Sequence edits to a nanobody modelled against a recombinase family protein

The site on this recombinase family protein from Pseudomonadota posed a problem of mixed chemistry. Leucine, valine and isoleucine side chains lay among charged and polar groups, across helices, strands and loops. A binder had to cover the nonpolar surface without stranding the polar groups away from water.

Target sequence: MARISYYRCSSDTQSIEAQRAALGGQFDREFSDEGVSGATLAADRPGFAKLLSFIRDGDSLHLYALDRLGRDALDVQATVRKLLEMGVTIDVRGLGVNGGAKVGHSAA

Starting nanobody sequence: QVKLQQSGGGLVQPGGSLRLSCAASESISSFLYMGWYRQAPGNQRELVATIFGSGHTNYADSVKGRFTISRDNAKNTVYLQMNNLEPGDTAVYYCNLFVLRNYSSAADYWGQGTQVTVSS

Computed backbone of the complex, before any changes:
Amino acid sequence: MARISYYRCSSDTQSIEAQRAALGGQFDREFSDEGVSGATLAADRPGFAKLLSFIRDGDSLHLYALDRLGRDALDVQATVRKLLEMGVTIDVRGLGVNGGAKVGHSAA
Amino acid sequence: QVKLQQSGGGLVQPGGSLRLSCAASESISSFLYMGWYRQAPGNQRELVATIFGSGHTNYADSVKGRFTISRDNAKNTVYLQMNNLEPGDTAVYYCNLFVLRNYSSAADYWGQGTQVTVSS
């Protein structure tokens, strides 16, 4: 079970360092796309394409924020659903316990 | 599970403004993103604006500079401020929330839709 991180920035390598620092963890593998616009579809980003060929059932993907997967909401949805169908769990920084509230418990 | 209640909309003249609201039955501070879509008769539903949990926003080219998406986490509400409205903005507008549960399941929720009509 590998812990994998992905980083993306459009113009600044220090932005990737900030993302890495904020995630704070040790990862078995890291992937990144430097100088790549969020408007570029996930499958067309070289670093993310390599991530997709590496990641497998039981691995976890760690992101600074969901918008690191892209800014096209439909493409982001499709990418998230694809990863979940592969058996990958997705950990978005600040989502689970952000603001002191638990995420995801509903009556349904 | 999550219910989205939309309000706002209506009839307005070209150049006018409207503000759409979308109130969620759960806290929106933990959602992956929220968005506004629109659909005119005979057309596919198109994405208009999104706001991610990080605060980053994105807009369709046709509305950039005229529309603003925002959120009020205390009210569990997302807004679409629409300025300088044009007849081509006439459509039913839907709010959408995308959520990831327990790191491993995804769901999206849709509001009931609200009509915006821009006519002279």
């Amino acid at each position: 079970m590998a812990r994998i991180s992905y980083y993306r920035c459009s113009s600044d390598t220090q932005s990737i360092e900030a993302q890495r620092a904020a995630l704070g963890g040790q990862f078995d593998r890291e992937f990144s796309d430097e100088g790549v616009s969020g408007a570029t579809l996930a499958a067309d980003r070289p670093g993310f394409a390599k991530l997709l060929s590496f990641i497998r059932d039981g691995d976890s993907l760690h992101l600074y924020a969901l918008d690191r997967l892209g800014r096209d909401a439909l493409d982001v949805q499709a990418t998230v659903r694809k990863l979940l169908e592969m058996g990958v769990t997705i950990d978005v920084r600040g989502l689970g316990v952000n603001g002191g509230a638990k995420v995801g418990h509903s009556a349904a | 599970q999550v219910k989205l209640q939309q309000s706002g909309g209506g009839l307005v003249q070209p150049g006018g403004s409207l503000r759409l609201s979308c109130a969620a039955s759960e806290s929106i501070s933990s959602f992956l993103y929220m968005g506004w879509y629109r659909q005119a008769p005979g057309n596919q539903r198109e994405l208009v604006a999104t706001i991610f949990g990080s605060g980053h926003t994105n807009y369709a080219d046709s509305v950039k500079g005229r529309f603003t998406i925002s959120r009020d986490n205390a009210k569990n509400t997302v807004y679409l401020q629409m300025n300088n409205l044009e007849p081509g903005d006439t459509a039913v507008y839907y709010c959408n929330l995308f959520v990831l549960r327990n790191y491993s399941s995804a769901a999206d929720y849709w509001g009931q839709g609200t009509q915006v009509t821009v006519s002279s």

All structures were computed, and the effect of each edit was inferred from those predictions rather than measured. Residues were numbered sequentially along each chain, not by an antibody scheme. Each step was made on, and compared with, the best design up to that point, called the parent sequence.

The first step changed binder Arg101 to Trp in CDR3, where the arginine had no steady contact with the target. Within the binder, this edit left predicted affinity about the same, and it was not kept. The indole lay against target Gly104, a contact that apparently added little.

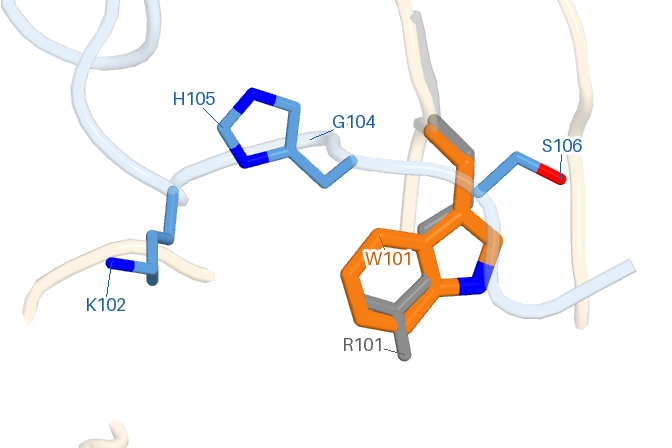
Arg101 to Trp near target Lys102, Gly104, His105 and Ser106, with the old side chain gray, the new one orange and target residues blue. Throughout, dashed lines are the polar contacts of just the one model drawn; the text goes by what most predictions agree on, which may be fewer bonds.

Next came Ser105 to Gly in CDR3, at a serine that only grazed target Leu84. Predicted binding went down, and the edit was dropped. The variant could not be placed on the target with confidence. So faint a contact hardly explained this, but glycine may have made the loop too flexible.

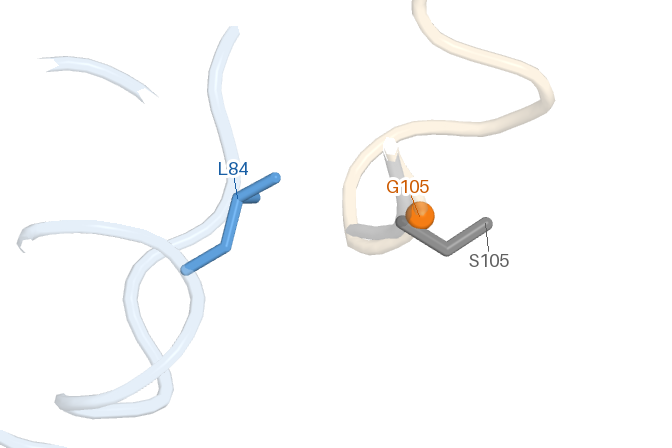
Ser105 to Gly beside target Leu84.

The third step changed Ala107 to Leu, at a CDR3 position with no stable target contact. The modelled complex appeared about as stable as that of the parent sequence, which was retained. The leucine found no partner either. The pose shifted, with binder His56 trading its packing on target Asp67 for Arg71 and binder Leu47 leaving target Ala73, to no evident net effect.

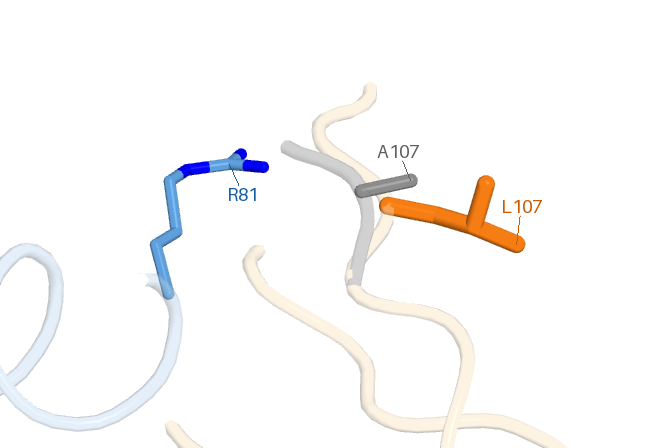
Ala107 to Leu near target Arg81.

The fourth step combined Ser30 to Leu in CDR1 with Phe98 to Ser in CDR3. The serine had brushed target Leu95, while the phenylalanine had rested on target Gln77 and Val80. This variant was predicted to be a far worse binder than the parent sequence and was discarded. No reliable pose emerged. Stripping an aromatic ring from the target helix was a plausible cause, although the two edits were not separated.

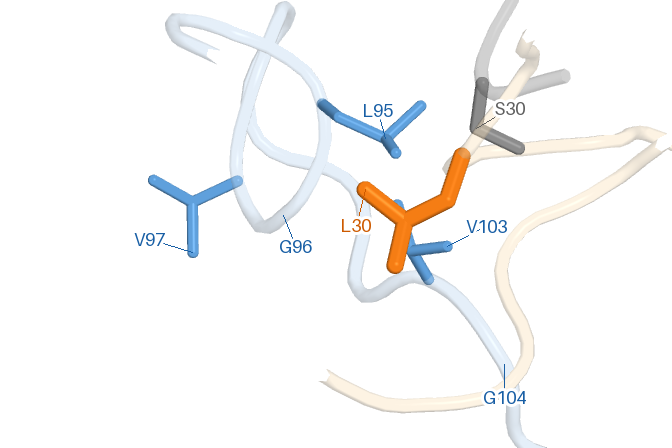
Ser30 to Leu, laid onto the parent pose, near target Leu95, Gly96 and Val97.

The fifth step paired Ser30 to Asn, at the same light contact with target Leu95, with Leu100 to Phe, at a CDR3 leucine lying against target Leu84 and Ile90. The predicted effect on binding was unfavorable, and neither edit was kept. Asn30 skimmed target Gly94, Leu95 and Gly96, and Phe100 met target Val80 and Ile90. Binder Tyr103 gained packing on target Thr89 but lost it on Ile90, and binder Leu47 left target Ala73. The larger ring may have displaced its neighbour, though Asn30 could also have contributed.

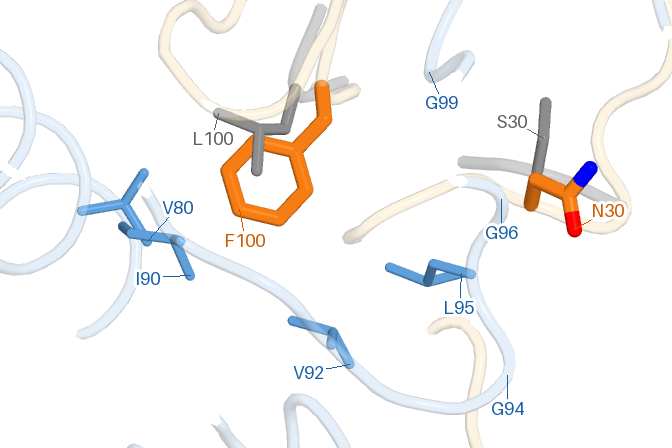
Leu100 to Phe and Ser30 to Asn, with target Val80, Ile90, Val92 and Leu95.

The sixth step changed Tyr33 to Leu in CDR1 and Tyr103 to Phe in CDR3. Tyr33 had contacted target Ala73 and Gln77 and hydrogen bonded to the latter. Tyr103 had lain against target Ile90 and Asp91, with a backbone-to-backbone hydrogen bond to Ile90. Together the edits increased predicted affinity, and the variant became the parent sequence. Leu33 kept both packing partners without the hydrogen bond, while Phe103 kept the earlier contacts and reached target Val97. Binder His56 gained target Arg71, and binder Leu47 lost target Ala73. Shedding hydroxyls may have eased burial against nonpolar surface, but neither edit could be credited individually.

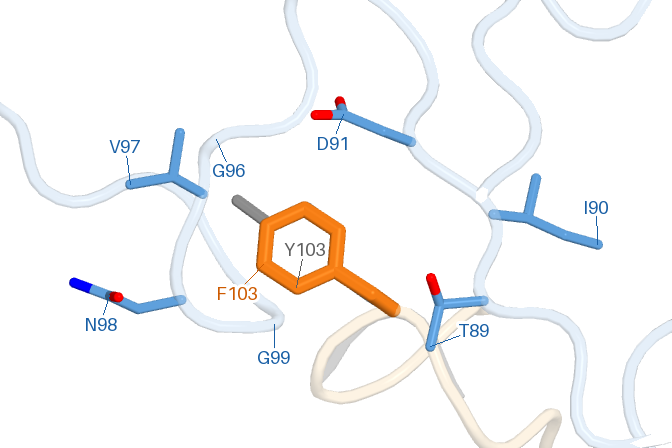
Tyr103 to Phe near target Thr89, Ile90, Asp91 and Val97.

The seventh step combined Phe52 to Leu in CDR2 with Asn102 to Leu in CDR3. The phenylalanine had covered target Leu66, Asp67, Arg71 and Val76, whereas the asparagine only just reached target Asn98. Computed binding fell sharply, so both edits were dropped. The binder had no dependable placement. Loss of the broad aromatic contact seemed the likelier cause, but this step alone could not establish that.

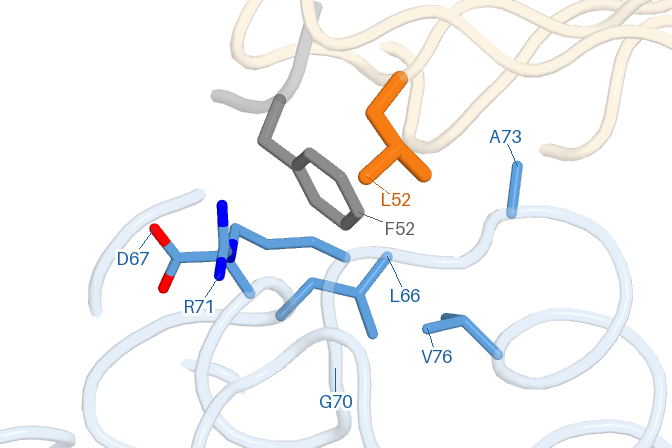
Phe52 to Leu among target Leu66, Asp67, Arg71 and Val76.

The eighth step made Phe98 to Leu, at the ring on target Gln77 and Val80, and Ser105 to Asp, at the serine beside target Leu84. The modelled complex appeared much less stable than that of the parent sequence and was set aside. Its pose was uncertain. Leucine may have been an inadequate substitute for the ring, or aspartate may have disturbed a loop position already sensitive to glycine.

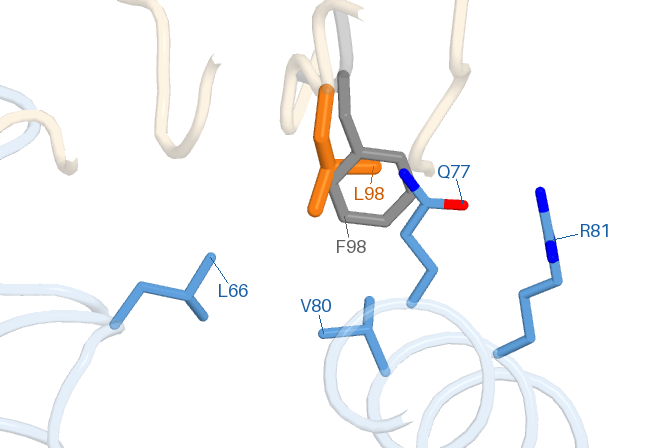
Phe98 to Leu near target Leu66, Gln77, Val80 and Arg81.

The ninth step changed Val99 to Arg, at a CDR3 valine with no consistent target contact. The variant was predicted to be a better binder and became the new parent sequence. Arg99 only brushed target Val97, and binder Leu100 lost its contact with target Leu84, so the contacts did not explain the gain. An effect on loop shape was possible.

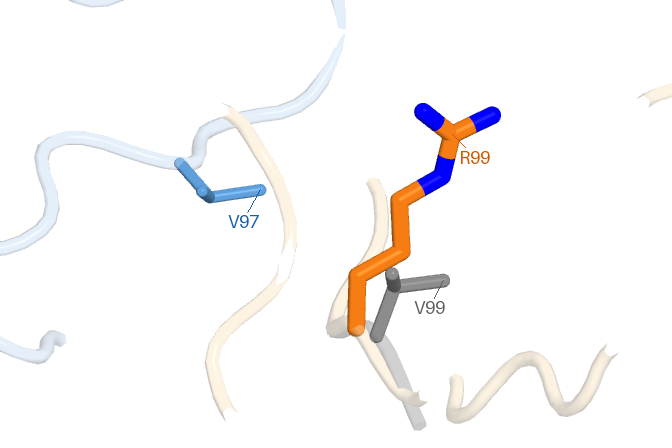
Val99 to Arg beside target Val97.

The tenth step made Phe52 to Leu alone, at the ring then spanning target Leu66, Asp67 and Arg71. The predicted effect was strongly unfavorable, and the phenylalanine was retained. Leu52 held only Arg71, and the pose shifted. Hydrogen bonds from binder Ser54 to target Asp67 and from binder Asn58 to the target Arg71 backbone disappeared, as did the packing of binder Leu32 on target Val92. The flat ring probably both filled this surface and positioned the polar residues around it.

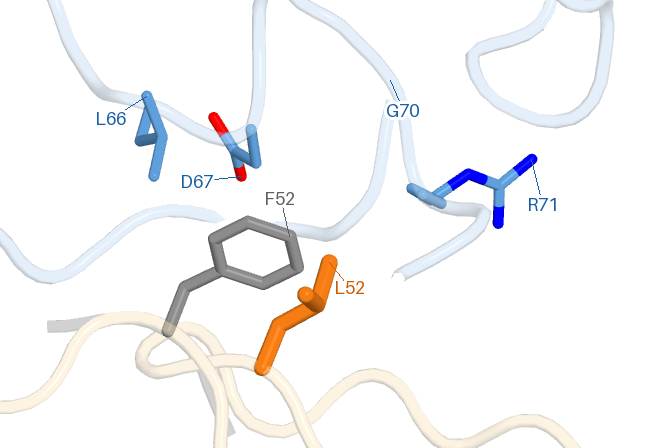
Phe52 to Leu with target Leu66, Asp67, Gly70 and Arg71.

The eleventh step changed Thr57 to Tyr, at a CDR2 position that did not steadily touch the target. Predicted affinity was essentially unaltered, and the edit was not carried forward. The tyrosine likewise made no lasting contact, presumably because it pointed away from the interface.

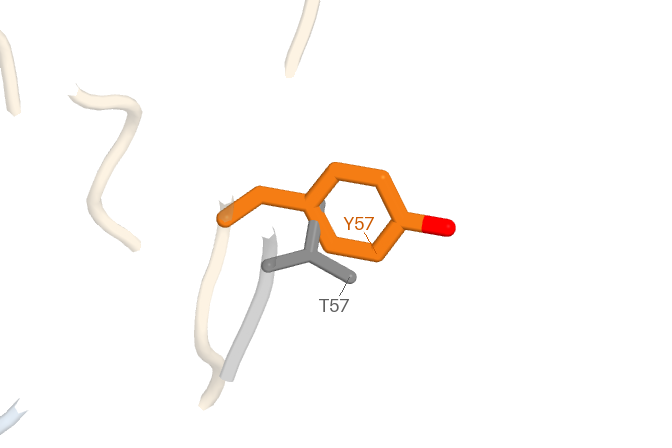
Thr57 to Tyr, with no target residue close enough to be drawn.

The twelfth step changed Leu33 to Phe, where the leucine sat against target Ala73 and Gln77. Predicted binding dropped steeply, and the leucine stayed. No trustworthy pose was obtained. Size alone was an incomplete explanation, since the starting design had accommodated tyrosine here. A ring may have been tolerable only with a hydroxyl to bond to Gln77, although the surrounding sequence had also changed.

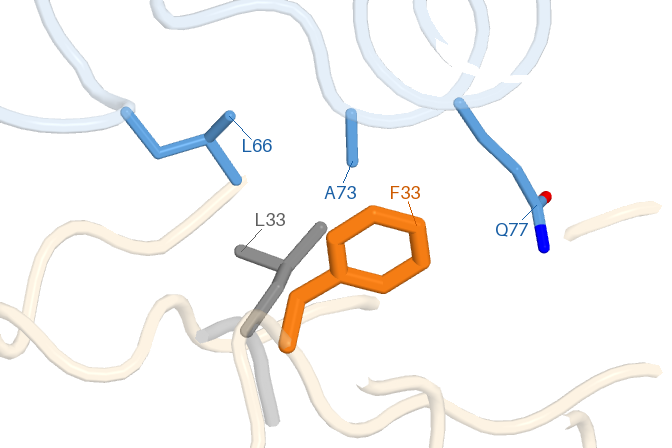
Leu33 to Phe near target Leu66, Ala73 and Gln77.

The thirteenth step changed Asn102 to Ser, at a residue lightly touching target Asn98 and Gly99. The computed complex appeared less stable than that of the parent sequence, and the edit was dropped. Ser102 made no steady contact, and binder Phe103 lost its packing on target Ile90. The asparagine may have helped to seat the CDR3 tip against the target strand.

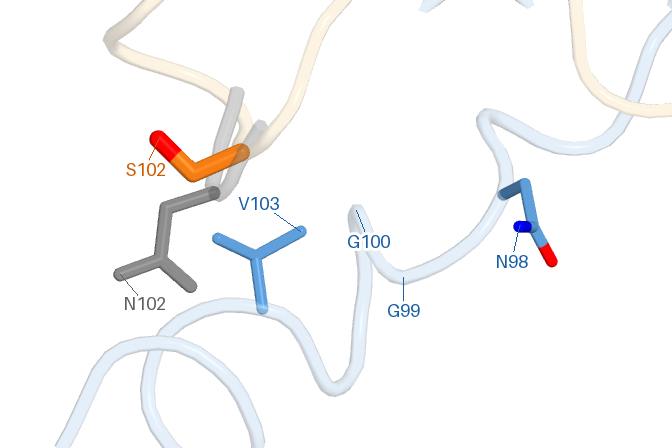
Asn102 to Ser near target Asn98, Gly99 and Gly100.

The fourteenth step joined Phe52 to Leu with Ser54 to Asn in CDR2. The ring had lain on target Leu66, Asp67 and Arg71, and the serine had hydrogen bonded to Asp67. This variant was predicted to bind far worse than the parent sequence and was discarded. In a shifted pose, both new residues merely grazed Asp67. Binder Asn58 again lost its bond to target Arg71, and binder Leu32 left target Val92. Because Leu52 alone had caused a similar fall, Asn54 offered no evident rescue, and its own effect remained unknown.

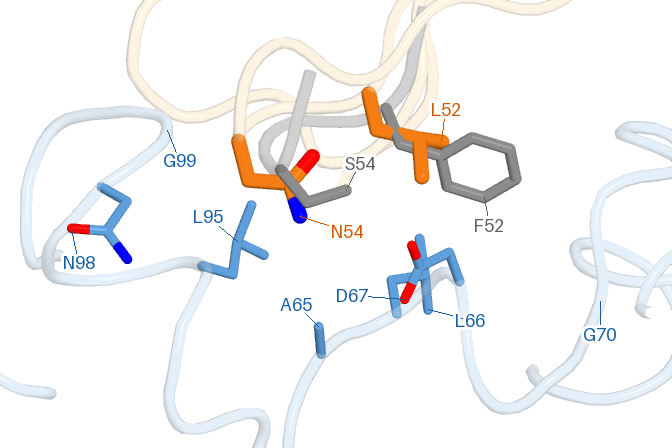
Phe52 to Leu and Ser54 to Asn, with target Leu66, Asp67 and Gly70.

The fifteenth step changed Ala106 to Leu, at a CDR3 alanine in marginal contact with target Arg81 and Leu84. The predicted effect on binding was unfavorable, so the alanine was kept. The leucine packed against both residues, showing that added contact need not help. Its bulk may have strained the loop beside the target helix.

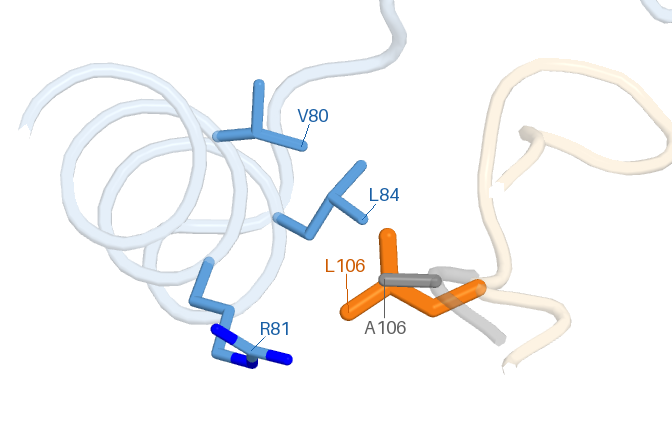
Ala106 to Leu near target Val80, Arg81 and Leu84.

The sixteenth step combined Ser30 to Ala, at a serine then brushing target Val97, with Leu100 to Phe, at the leucine on target Ile90. The pair greatly decreased predicted affinity and was not kept. Ala30 had no steady contact, while Phe100 touched target Val80, Leu84 and Ile90. Both variants carrying Phe100 had thus fared worse, which suggested crowding, but both had also lost Ser30.

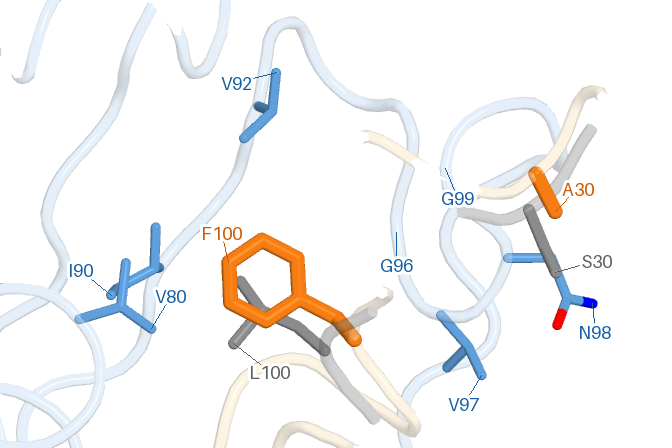
Leu100 to Phe and Ser30 to Ala, with target Val80, Ile90, Val92 and Val97.

The best design overall came from the ninth step and carried Tyr33 to Leu, Val99 to Arg and Tyr103 to Phe. It was predicted to bind far better than the starting nanobody, although confidence in its modelled interface was only moderate.

Final nanobody sequence: QVKLQQSGGGLVQPGGSLRLSCAASESISSFLLMGWYRQAPGNQRELVATIFGSGHTNYADSVKGRFTISRDNAKNTVYLQMNNLEPGDTAVYYCNLFRLRNFSSAADYWGQGTQVTVSS

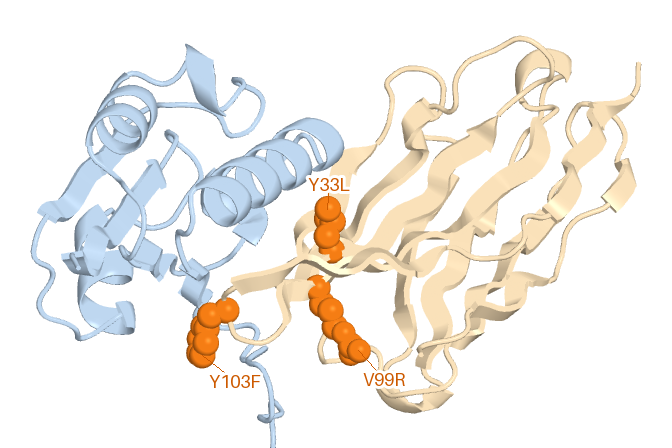
The whole final complex, with the target pale blue, the binder pale orange and side chains differing from the start shown as orange spheres.

The predictions favored a nonpolar centre edged by polar contacts. The clearest preference was for binder Phe52 over target Leu66, Asp67 and Arg71, supported by hydrogen bonds from binder Ser54 to Asp67 and from His56 and Asn58 to Arg71. Binder Leu32 covered target Leu66, Val92 and Leu95. Along the target helix, binder Leu33 met Ala73 and Gln77, Thr50 met Ala73, Tyr37 met Leu74, Phe98 met Gln77 and Val80, and Asp108 formed a salt bridge with Arg81. At the target strand, binder Leu100 and Phe103 packed on Ile90, with Phe103 also pairing with its backbone.

Near the interface, the predictions favored Arg99, Asn102, Ser105 and Ala106 in the binder despite their light contacts. They argued against leucine at 52, phenylalanine at 33, serine at 102, glycine at 105 and leucine at 106. Replacing Phe98 or Ser30, or enlarging Leu100, also looked risky, though only in paired edits. Larger side chains at binder positions 57, 101 and 107 brought no predicted benefit.